Biochemist: The target is coenzyme PQQ synthesis protein D (PqqD), from bacteria. Both chains are numbered sequentially from their first residue.
Target sequence: MPTSNQEVLSIVFRILEGLEYEVSPEGIVTILEKQEHKVQKFFRRLRFNIPKYKRISLDEYGSYIFLQIDGMKTVKDIGEKLEAKYGDKAQPLYERLLLFLNHIEVNCHYIEKINF
Starting nanobody: EVQLVESGGGLVQPGGSLRLSCAASGRISSTFKFGWFRQAPGKGRELVASIDWGDGETYYPDSVEGRFTISRDNAKRMVYLQMNSLRAEDTAVYYCAAYRHSPRGGGKTYWGQGTQVTVSS

Co-folded model of the target and the binder:
Amino acid sequence: MPTSNQEVLSIVFRILEGLEYEVSPEGIVTILEKQEHKVQKFFRRLRFNIPKYKRISLDEYGSYIFLQIDGMKTVKDIGEKLEAKYGDKAQPLYERLLLFLNHIEVNCHYIEKINF
Amino acid sequence: EVQLVESGGGLVQPGGSLRLSCAASGRISSTFKFGWFRQAPGKGRELVASIDWGDGETYYPDSVEGRFTISRDNAKRMVYLQMNSLRAEDTAVYYCAAYRHSPRGGGKTYWGQGTQVTVSS
């Protein structure tokens, strides 16, 4: 059940403690997910070349949003930064922003809501 | 570990000004952002200003629209909040916060104990 627009715009996120990532000189964020499934560990024990980390790069839009997540800005605040940076190219502003934030929170577990 | 100590709160009349200070100790680097949050009774904690420790970039939500100014002094390890044109709705406990966003350690938030600001005639 979606909350009211004002309640959603007031949400503050933080990046999960311990989440590893890289930022390129161009500002592209790559998430480093540990590959700790027992099948992956089994093949590493047999000395197969199975990487310890899975690398997931965000596009330019997602990288910018990710870097705005600082435990301080609300969704509304991040939207204002997006509009300032991208103008009309960020439209539909909050629909795209909220879809992305929901994805990286719920599906990826990269971020979490801060409850005061 | 980072420790934050706020000071400068108090009682002020509407229209008045107040300057809050936040003294930071511990390891602080260019990856830190500092912010001031406030929490009025019965309400959630909300950001009123933030500043990047490294490059000094600031951010202000619309609710404080031009009345508050955040600043930092890297050499003294201080963060300040200048509050002007204070209103009754600015009454709250004000918290200094630091957020580290480290590629190897993810996000970590540190909080001070808070300082009371009361705007009353």
Structures and outcomes alike are computed here, so each result is a predicted change in binding, not a measured one. The first variant is T109F, in CDR3. The starting design has no reliable modelled pose, so what T109 touches can't be said. Is the binder predicted to bind the target better with T109F?

Structural biologist: Yes, better by prediction, and T109F becomes the incumbent. A dependable pose now appears, with F109 of the binder lying against G71, M72, I114 and F116 of the target. The likely reason is that a large aromatic ring suits this mostly hydrophobic patch better than a small, polar threonine does.

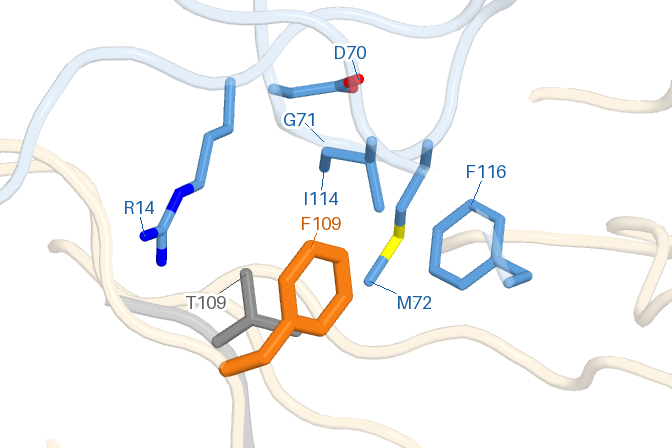
Close-up of T109F, with the old side chain in gray, the new one in orange and target residues R14, D70, G71, M72, I114 and F116 in blue. Only one of the repeated predictions is pictured each time, with dashes for its possible hydrogen bonds; the text follows the consensus of the predictions, so the two can differ.

Biochemist: Next is Y99R, also in CDR3. In the incumbent, Y99 rests on R14, D70 and G71 of the target, and its side chain hydrogen-bonds to the backbone of I15. Does Y99R improve predicted binding?

Structural biologist: No, it is predicted to make binding far worse, so the incumbent stays. The model loses its reliable pose, leaving no contacts to read for R99. Charge alone doesn't account for this: arginine might repel R14, but it could equally attract D70.

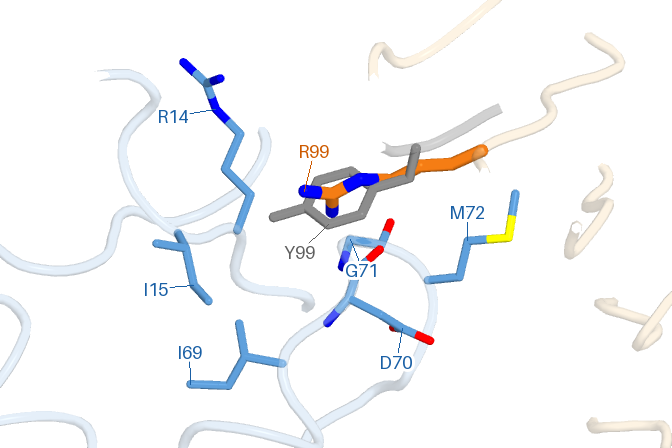
Close-up of Y99R, with target residues R14, I15, I69, D70, G71 and M72.

Biochemist: Same position, different residue: Y99N. The tyrosine contacts being replaced are the ones just described. By prediction, does Y99N help or hurt?

Structural biologist: It helps, and Y99N joins T109F in the incumbent. The N99 side chain hydrogen-bonds to the backbone of G71 and sits against that glycine. Elsewhere, the binder's Y59 now lies along K81, while D62 gives up a salt bridge with K76 and contacts E80 instead. My inference is that a compact, polar side chain suits this spot, where the target offers backbone to bond with.

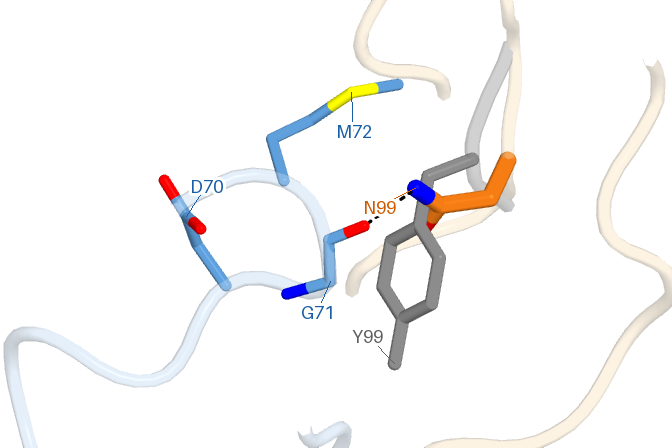
Close-up of Y99N, the old binder laid onto the new pose, with target residues D70, G71 and M72.

Biochemist: Now R104K, further along CDR3. R104 pairs with G18 of the target through a hydrogen bond between the two backbones. If R104K were the only difference from the incumbent, would predicted binding remain the same?

Structural biologist: No, it would decrease, and by a large margin. The incumbent stays. No trustworthy pose comes back for K104. The contacts don't explain it: lysine keeps the positive charge, and the one listed bond involves backbone, which both residues have.

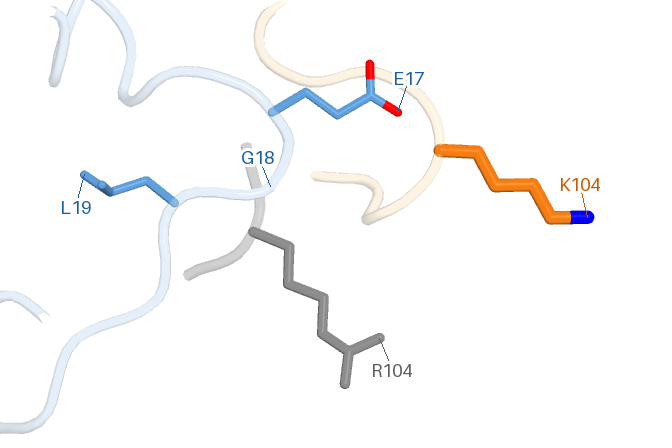
Close-up of R104K, the variant laid onto the earlier design's pose, with target residues E17, G18 and L19.

Biochemist: Moving to CDR2, Y59F removes only a hydroxyl. Y59 lies against K73, D77 and K81 of the target and hydrogen-bonds to D77. Can the Y59F variant out-bind the incumbent, by prediction?

Structural biologist: No, it ties, so the incumbent is kept. F59 still covers K73, D77 and K81 but has no hydrogen bond to D77, and the binder's S50 loses its contact with M72. The inference is that the tyrosine's hydroxyl contributes little here and the ring's bulk does most of the work.

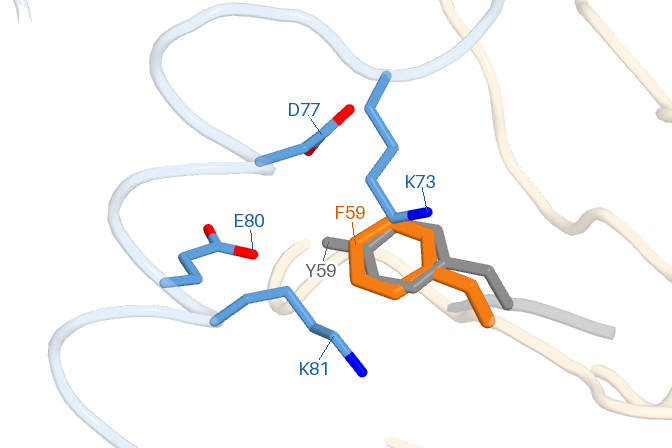
Close-up of Y59F, with target residues K73, D77, E80 and K81.

Biochemist: Two swaps together in CDR3: G106F/G107D. G106 lightly grazes I15, L16 and E17 of the target, and G107 hydrogen-bonds to R14 through its own backbone. Is the binder predicted to bind better with the pair?

Structural biologist: No, far worse, and the incumbent stands. The model can't place this variant with any assurance. Two bare glycines gain side chains where the loop runs close to the target, so crowding is a plausible cause, but the pair doesn't show which swap does the damage.

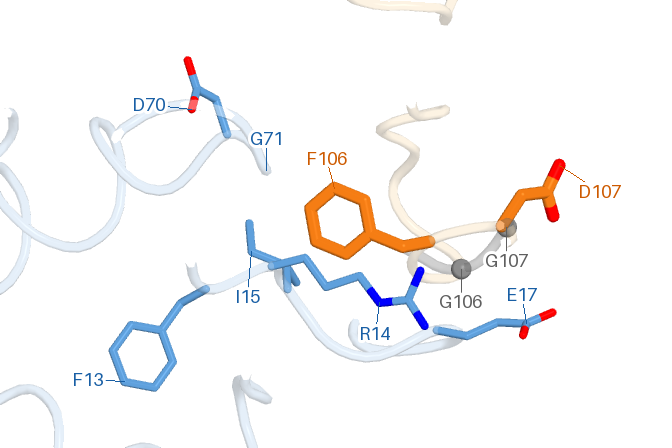
Close-up of G106F/G107D, the variant laid onto the earlier design's pose, with target residues F13, R14, I15, E17, D70 and G71.

Biochemist: In CDR1, K33A. K33 forms a salt bridge with D70 of the target and rests on D70 and M72, though it also sits near the like-charged K73. Does K33A improve predicted binding?

Structural biologist: No, it makes it far worse, and the incumbent is unchanged. The confident pose disappears. Alanine can't form a salt bridge, so the likely loss is the charge pairing with D70.

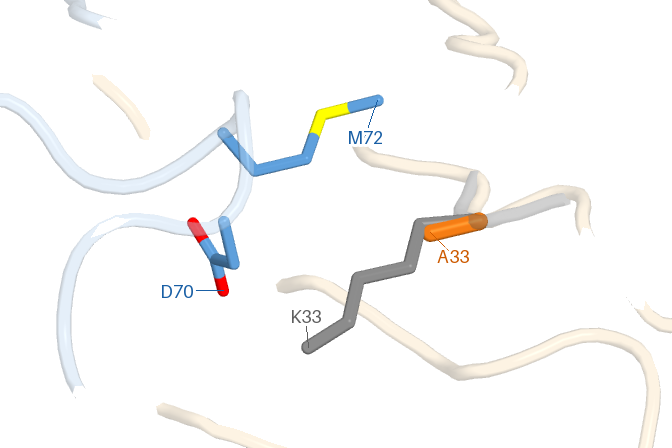
Close-up of K33A, the variant laid onto the earlier design's pose, with target residues D70 and M72.

Biochemist: Back in CDR3, G105E. G105 makes only slight contact with I15, L16 and E17 of the target. Does G105E help or hurt, by prediction?

Structural biologist: It hurts, plainly, and the incumbent stays. E105 only brushes G18 and L19. The binder's H101 no longer rests on D70, and the backbone hydrogen bonds from R104 to G18 and from G107 to R14 are gone. A likely reason is that a bulky, negative side chain is a poor neighbor for the acidic E17.

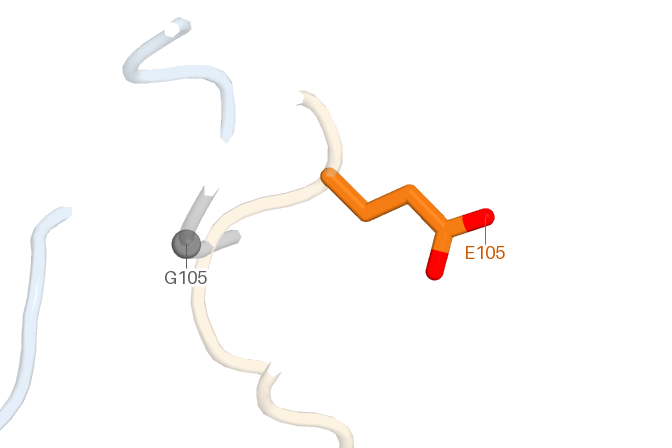
Close-up of G105E, the old binder laid onto the new pose, with no target residue close enough to be drawn.

Biochemist: Another pair, F34L/G107R. F34, in CDR1, has a marginal contact with M72 of the target; G107, in CDR3, gives a backbone hydrogen bond to R14. If F34L/G107R were the only difference from the incumbent, would predicted binding remain the same?

Structural biologist: No, it would decrease, so neither swap is kept. L34 still has only its slight contact with M72. R107 gains a salt bridge with E112 of the target, but D62 loses its contacts with E80 and H101 its contact with D70. The new salt bridge evidently doesn't make up for the rest, and the pair alone can't say which swap costs more.

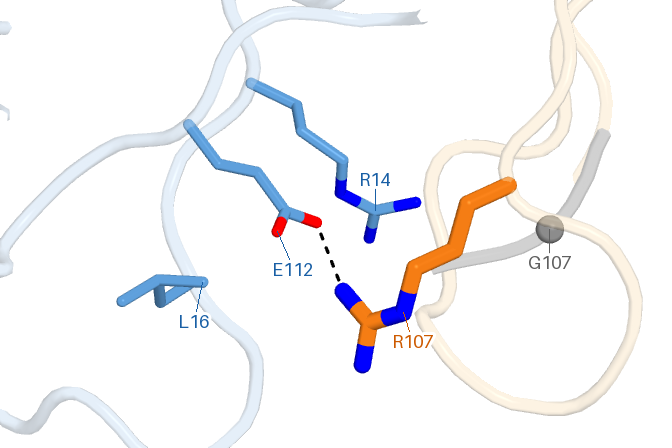
Close-up of G107R from the F34L/G107R variant, the old binder laid onto the new pose, with target residues R14, L16 and E112.

Biochemist: Y59G/A98Q next. Y59, in CDR2, covers K73, D77 and K81 and hydrogen-bonds to D77; A98, in CDR3, just meets M72. Can this variant out-bind the incumbent, by prediction?

Structural biologist: No, it falls far short, and the incumbent remains. Nothing dependable is modelled for either new residue. Glycine strips away all the bulk that phenylalanine preserved at 59, which may be part of the reason, but A98Q came along and its share is unknown.

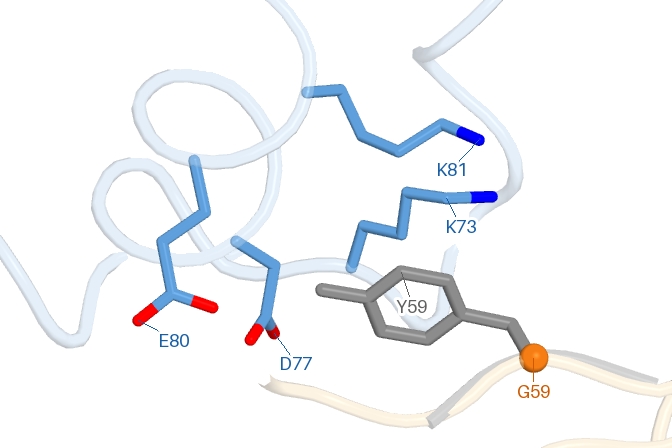
Close-up of Y59G from the Y59G/A98Q variant, the variant laid onto the earlier design's pose, with target residues K73, D77, E80 and K81.

Biochemist: F34L now comes alone, so F34's slight contact with M72 is the only one directly at stake. Is the binder predicted to bind better with it?

Structural biologist: No, worse, and F34 stays in the incumbent. L34 touches M72 about as lightly as before, while the backbone hydrogen bond between R104 and G18 is lost. So F34L is unfavorable even without G107R. The direct contact hardly changes, so it doesn't explain the drop.

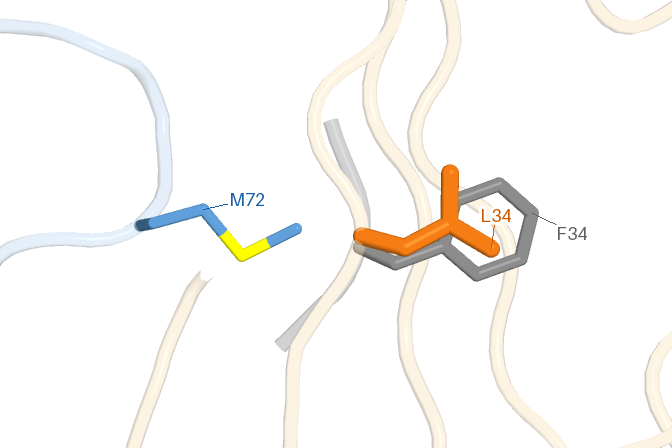
Close-up of F34L, with target residue M72.

Biochemist: Two CDR3 swaps, H101Q/G105A. The H101 side chain hydrogen-bonds to the backbone of I69 and rests on D70; G105 lightly contacts I15, L16 and E17. Does the pair improve predicted binding?

Structural biologist: Yes, by a large margin, and both swaps enter the incumbent. Q101 keeps the hydrogen bond to the I69 backbone and now lies against I15. The loop also pairs backbone to backbone with the target more extensively: P103 with Y21, A105 with G18, G106 with L19 and G107 with I15. R104's bond to G18 and D62's contacts with E80 are lost. Alanine, small and uncharged, plausibly fits where glutamate didn't, but the two swaps' shares can't be separated.

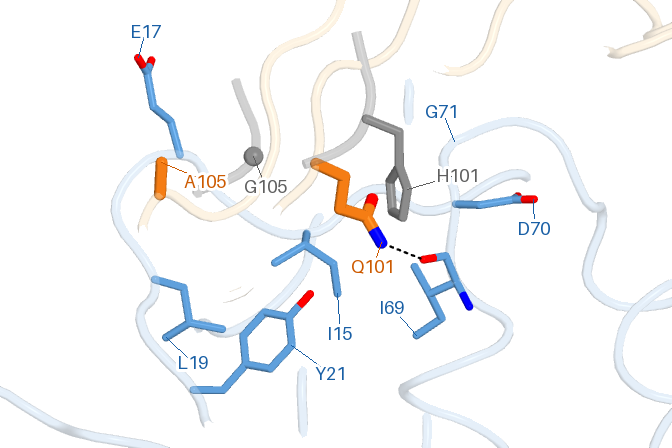
Close-up of H101Q/G105A, with target residues I15, E17, L19, Y21, I69, D70 and G71.

Biochemist: K33E returns to CDR1. K33 still has its salt bridge with D70, its contact with M72 and its like-charged neighbor K73. Does K33E help or hurt, by prediction?

Structural biologist: It hurts badly, and the incumbent stays. Again no credible pose survives. Glutamate would put a negative charge by D70, where repulsion is the likely outcome, and being near K73 evidently doesn't compensate. That agrees with the alanine result.

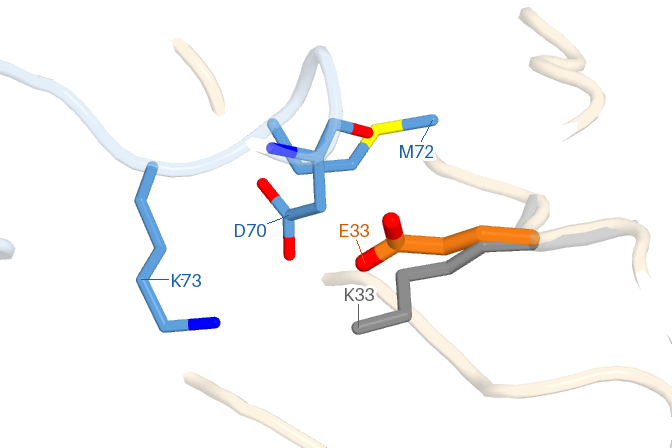
Close-up of K33E, the variant laid onto the earlier design's pose, with target residues D70, M72 and K73.

Biochemist: G35F/R100N pairs a CDR1 swap with a CDR3 one. G35 has a faint contact with M72 of the target, and R100 a faint one with E17. If these were the only differences from the incumbent, would predicted binding remain the same?

Structural biologist: No, it would decrease greatly, so the incumbent holds. The model has no firm placement for the variant. A large ring replacing glycine could crowd the area around M72, and losing R100's positive charge near E17 could also matter; the pair leaves this open.

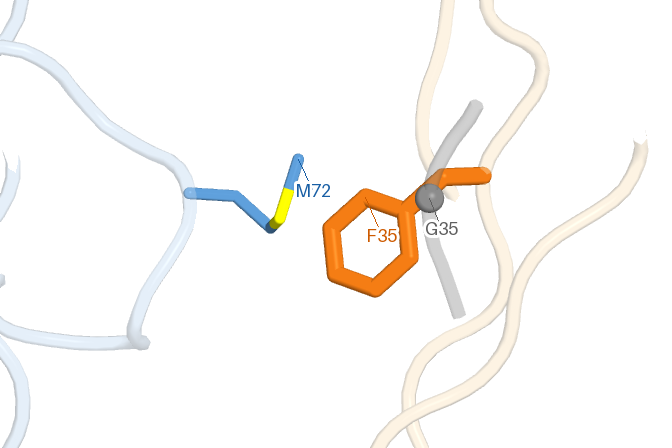
Close-up of G35F from the G35F/R100N variant, with target residue M72.

Biochemist: S29D/Y59I is next. S29, in CDR1, has no steady contact with the target. Y59, in CDR2, now contacts D77 alone, including a hydrogen bond. Can the S29D/Y59I variant out-bind the incumbent, by prediction?

Structural biologist: Yes, it can, and both swaps are carried forward. I59 leaves D77 and lies against K73, while D29 still has no steady contact. Around them, F37 shifts from F116 to I114, R45 gives a backbone hydrogen bond to N115, and N99 regains contact with G71. Isoleucine's hydrophobic bulk may suit the carbon chain of K73, in line with the hydroxyl mattering little, but S29D's share is unknown.

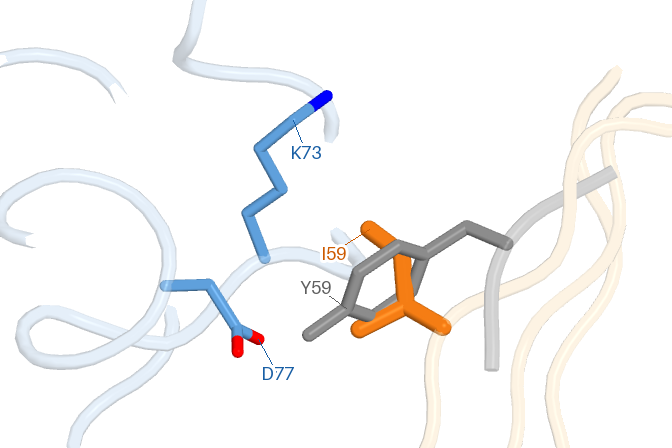
Close-up of Y59I from the S29D/Y59I variant, with target residues K73 and D77.

Biochemist: S102V, in CDR3. S102 only skims Y21 of the target. Is the binder predicted to bind better with S102V?

Structural biologist: No, about the same, so S102 is retained. V102 skims Y21 just as lightly. L47 gains contacts with V12 and K73, and S50 a hydrogen bond to the backbone of M72, while N99 loses its contact with G71. A side chain this marginal to the interface probably has little influence.

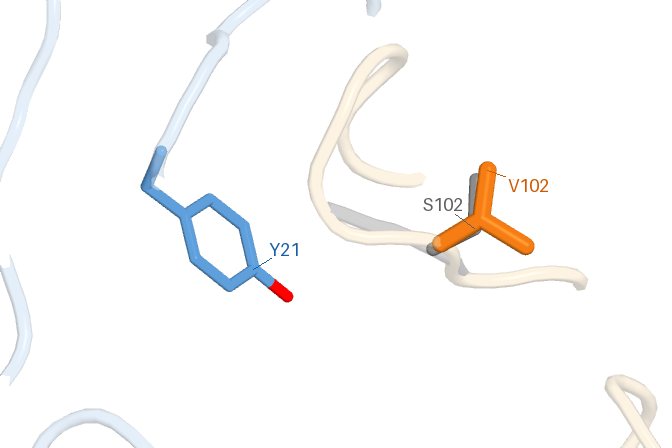
Close-up of S102V, with target residue Y21.

Biochemist: G35Y/R104K. G35 still has a faint contact with M72, and R104 now has only a slight one with E20 of the target. Does the pair improve predicted binding?

Structural biologist: No, it makes it far worse, and the incumbent stays. The confident pose is lost once more. R104K alone did the same in an earlier background, so this result can't be pinned on G35Y, and the contacts still don't show why lysine fails.

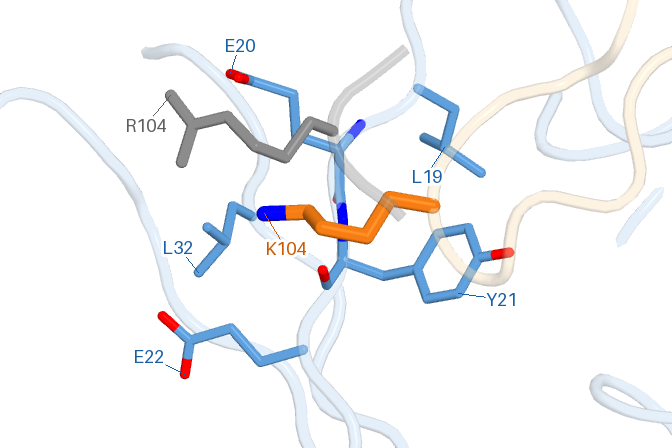
Close-up of R104K from the G35Y/R104K variant, the variant laid onto the earlier design's pose, with target residues L19, E20, Y21, E22 and L32.

Biochemist: Which design stands at the end?

Structural biologist: The best is the S29D/Y59I variant, which carries S29D, Y59I, Y99N, H101Q, G105A and T109F relative to the start. It is predicted to bind far better than the starting design, with a confident modelled interface.
Final design: EVQLVESGGGLVQPGGSLRLSCAASGRIDSTFKFGWFRQAPGKGRELVASIDWGDGETIYPDSVEGRFTISRDNAKRMVYLQMNSLRAEDTAVYYCAANRQSPRAGGKFYWGQGTQVTVSS

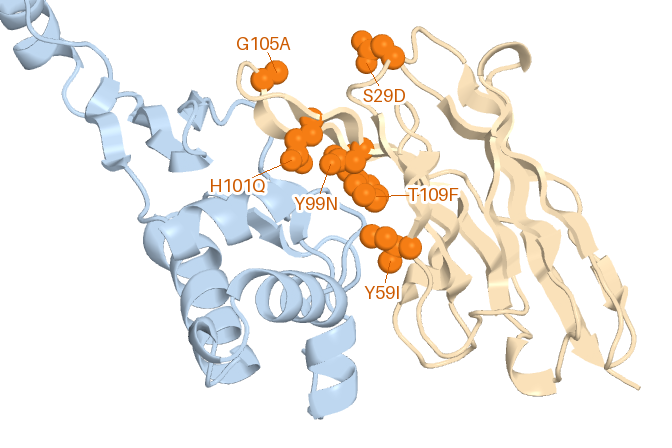
The whole final complex, with the target in pale blue, the binder in pale orange and the side chains that differ from the start as orange spheres.

Biochemist: What, then, does this target want from a binder?

Structural biologist: The predictions favor a CDR3 that runs close along target residues 14 to 21, with P103, A105, G106 and G107 bonding through their backbones. That stretch seems to want small residues: glutamate at 105 is unfavorable, and side chains at 106 and 107 appear only in losing variants, though never alone. Beside it, K108 forms a salt bridge with E17.

Position 109 favors a large aromatic, which reaches G71, M72 and I114. Position 99 favors a compact polar residue that can bond to the target's backbone, not arginine. Glutamine at 101 does similar work at I69, though its gain came together with G105A.

In CDR1, position 33 wants a positive charge for D70; both alanine and glutamate fail there. Keep F34, and treat bulk at G35 with caution, since it was tried only alongside other swaps. In CDR2, position 59 favors hydrophobic bulk near K73, with isoleucine's benefit not separated from S29D. Keep R104 as well: lysine does badly there alone and in company, for reasons the contacts don't reveal.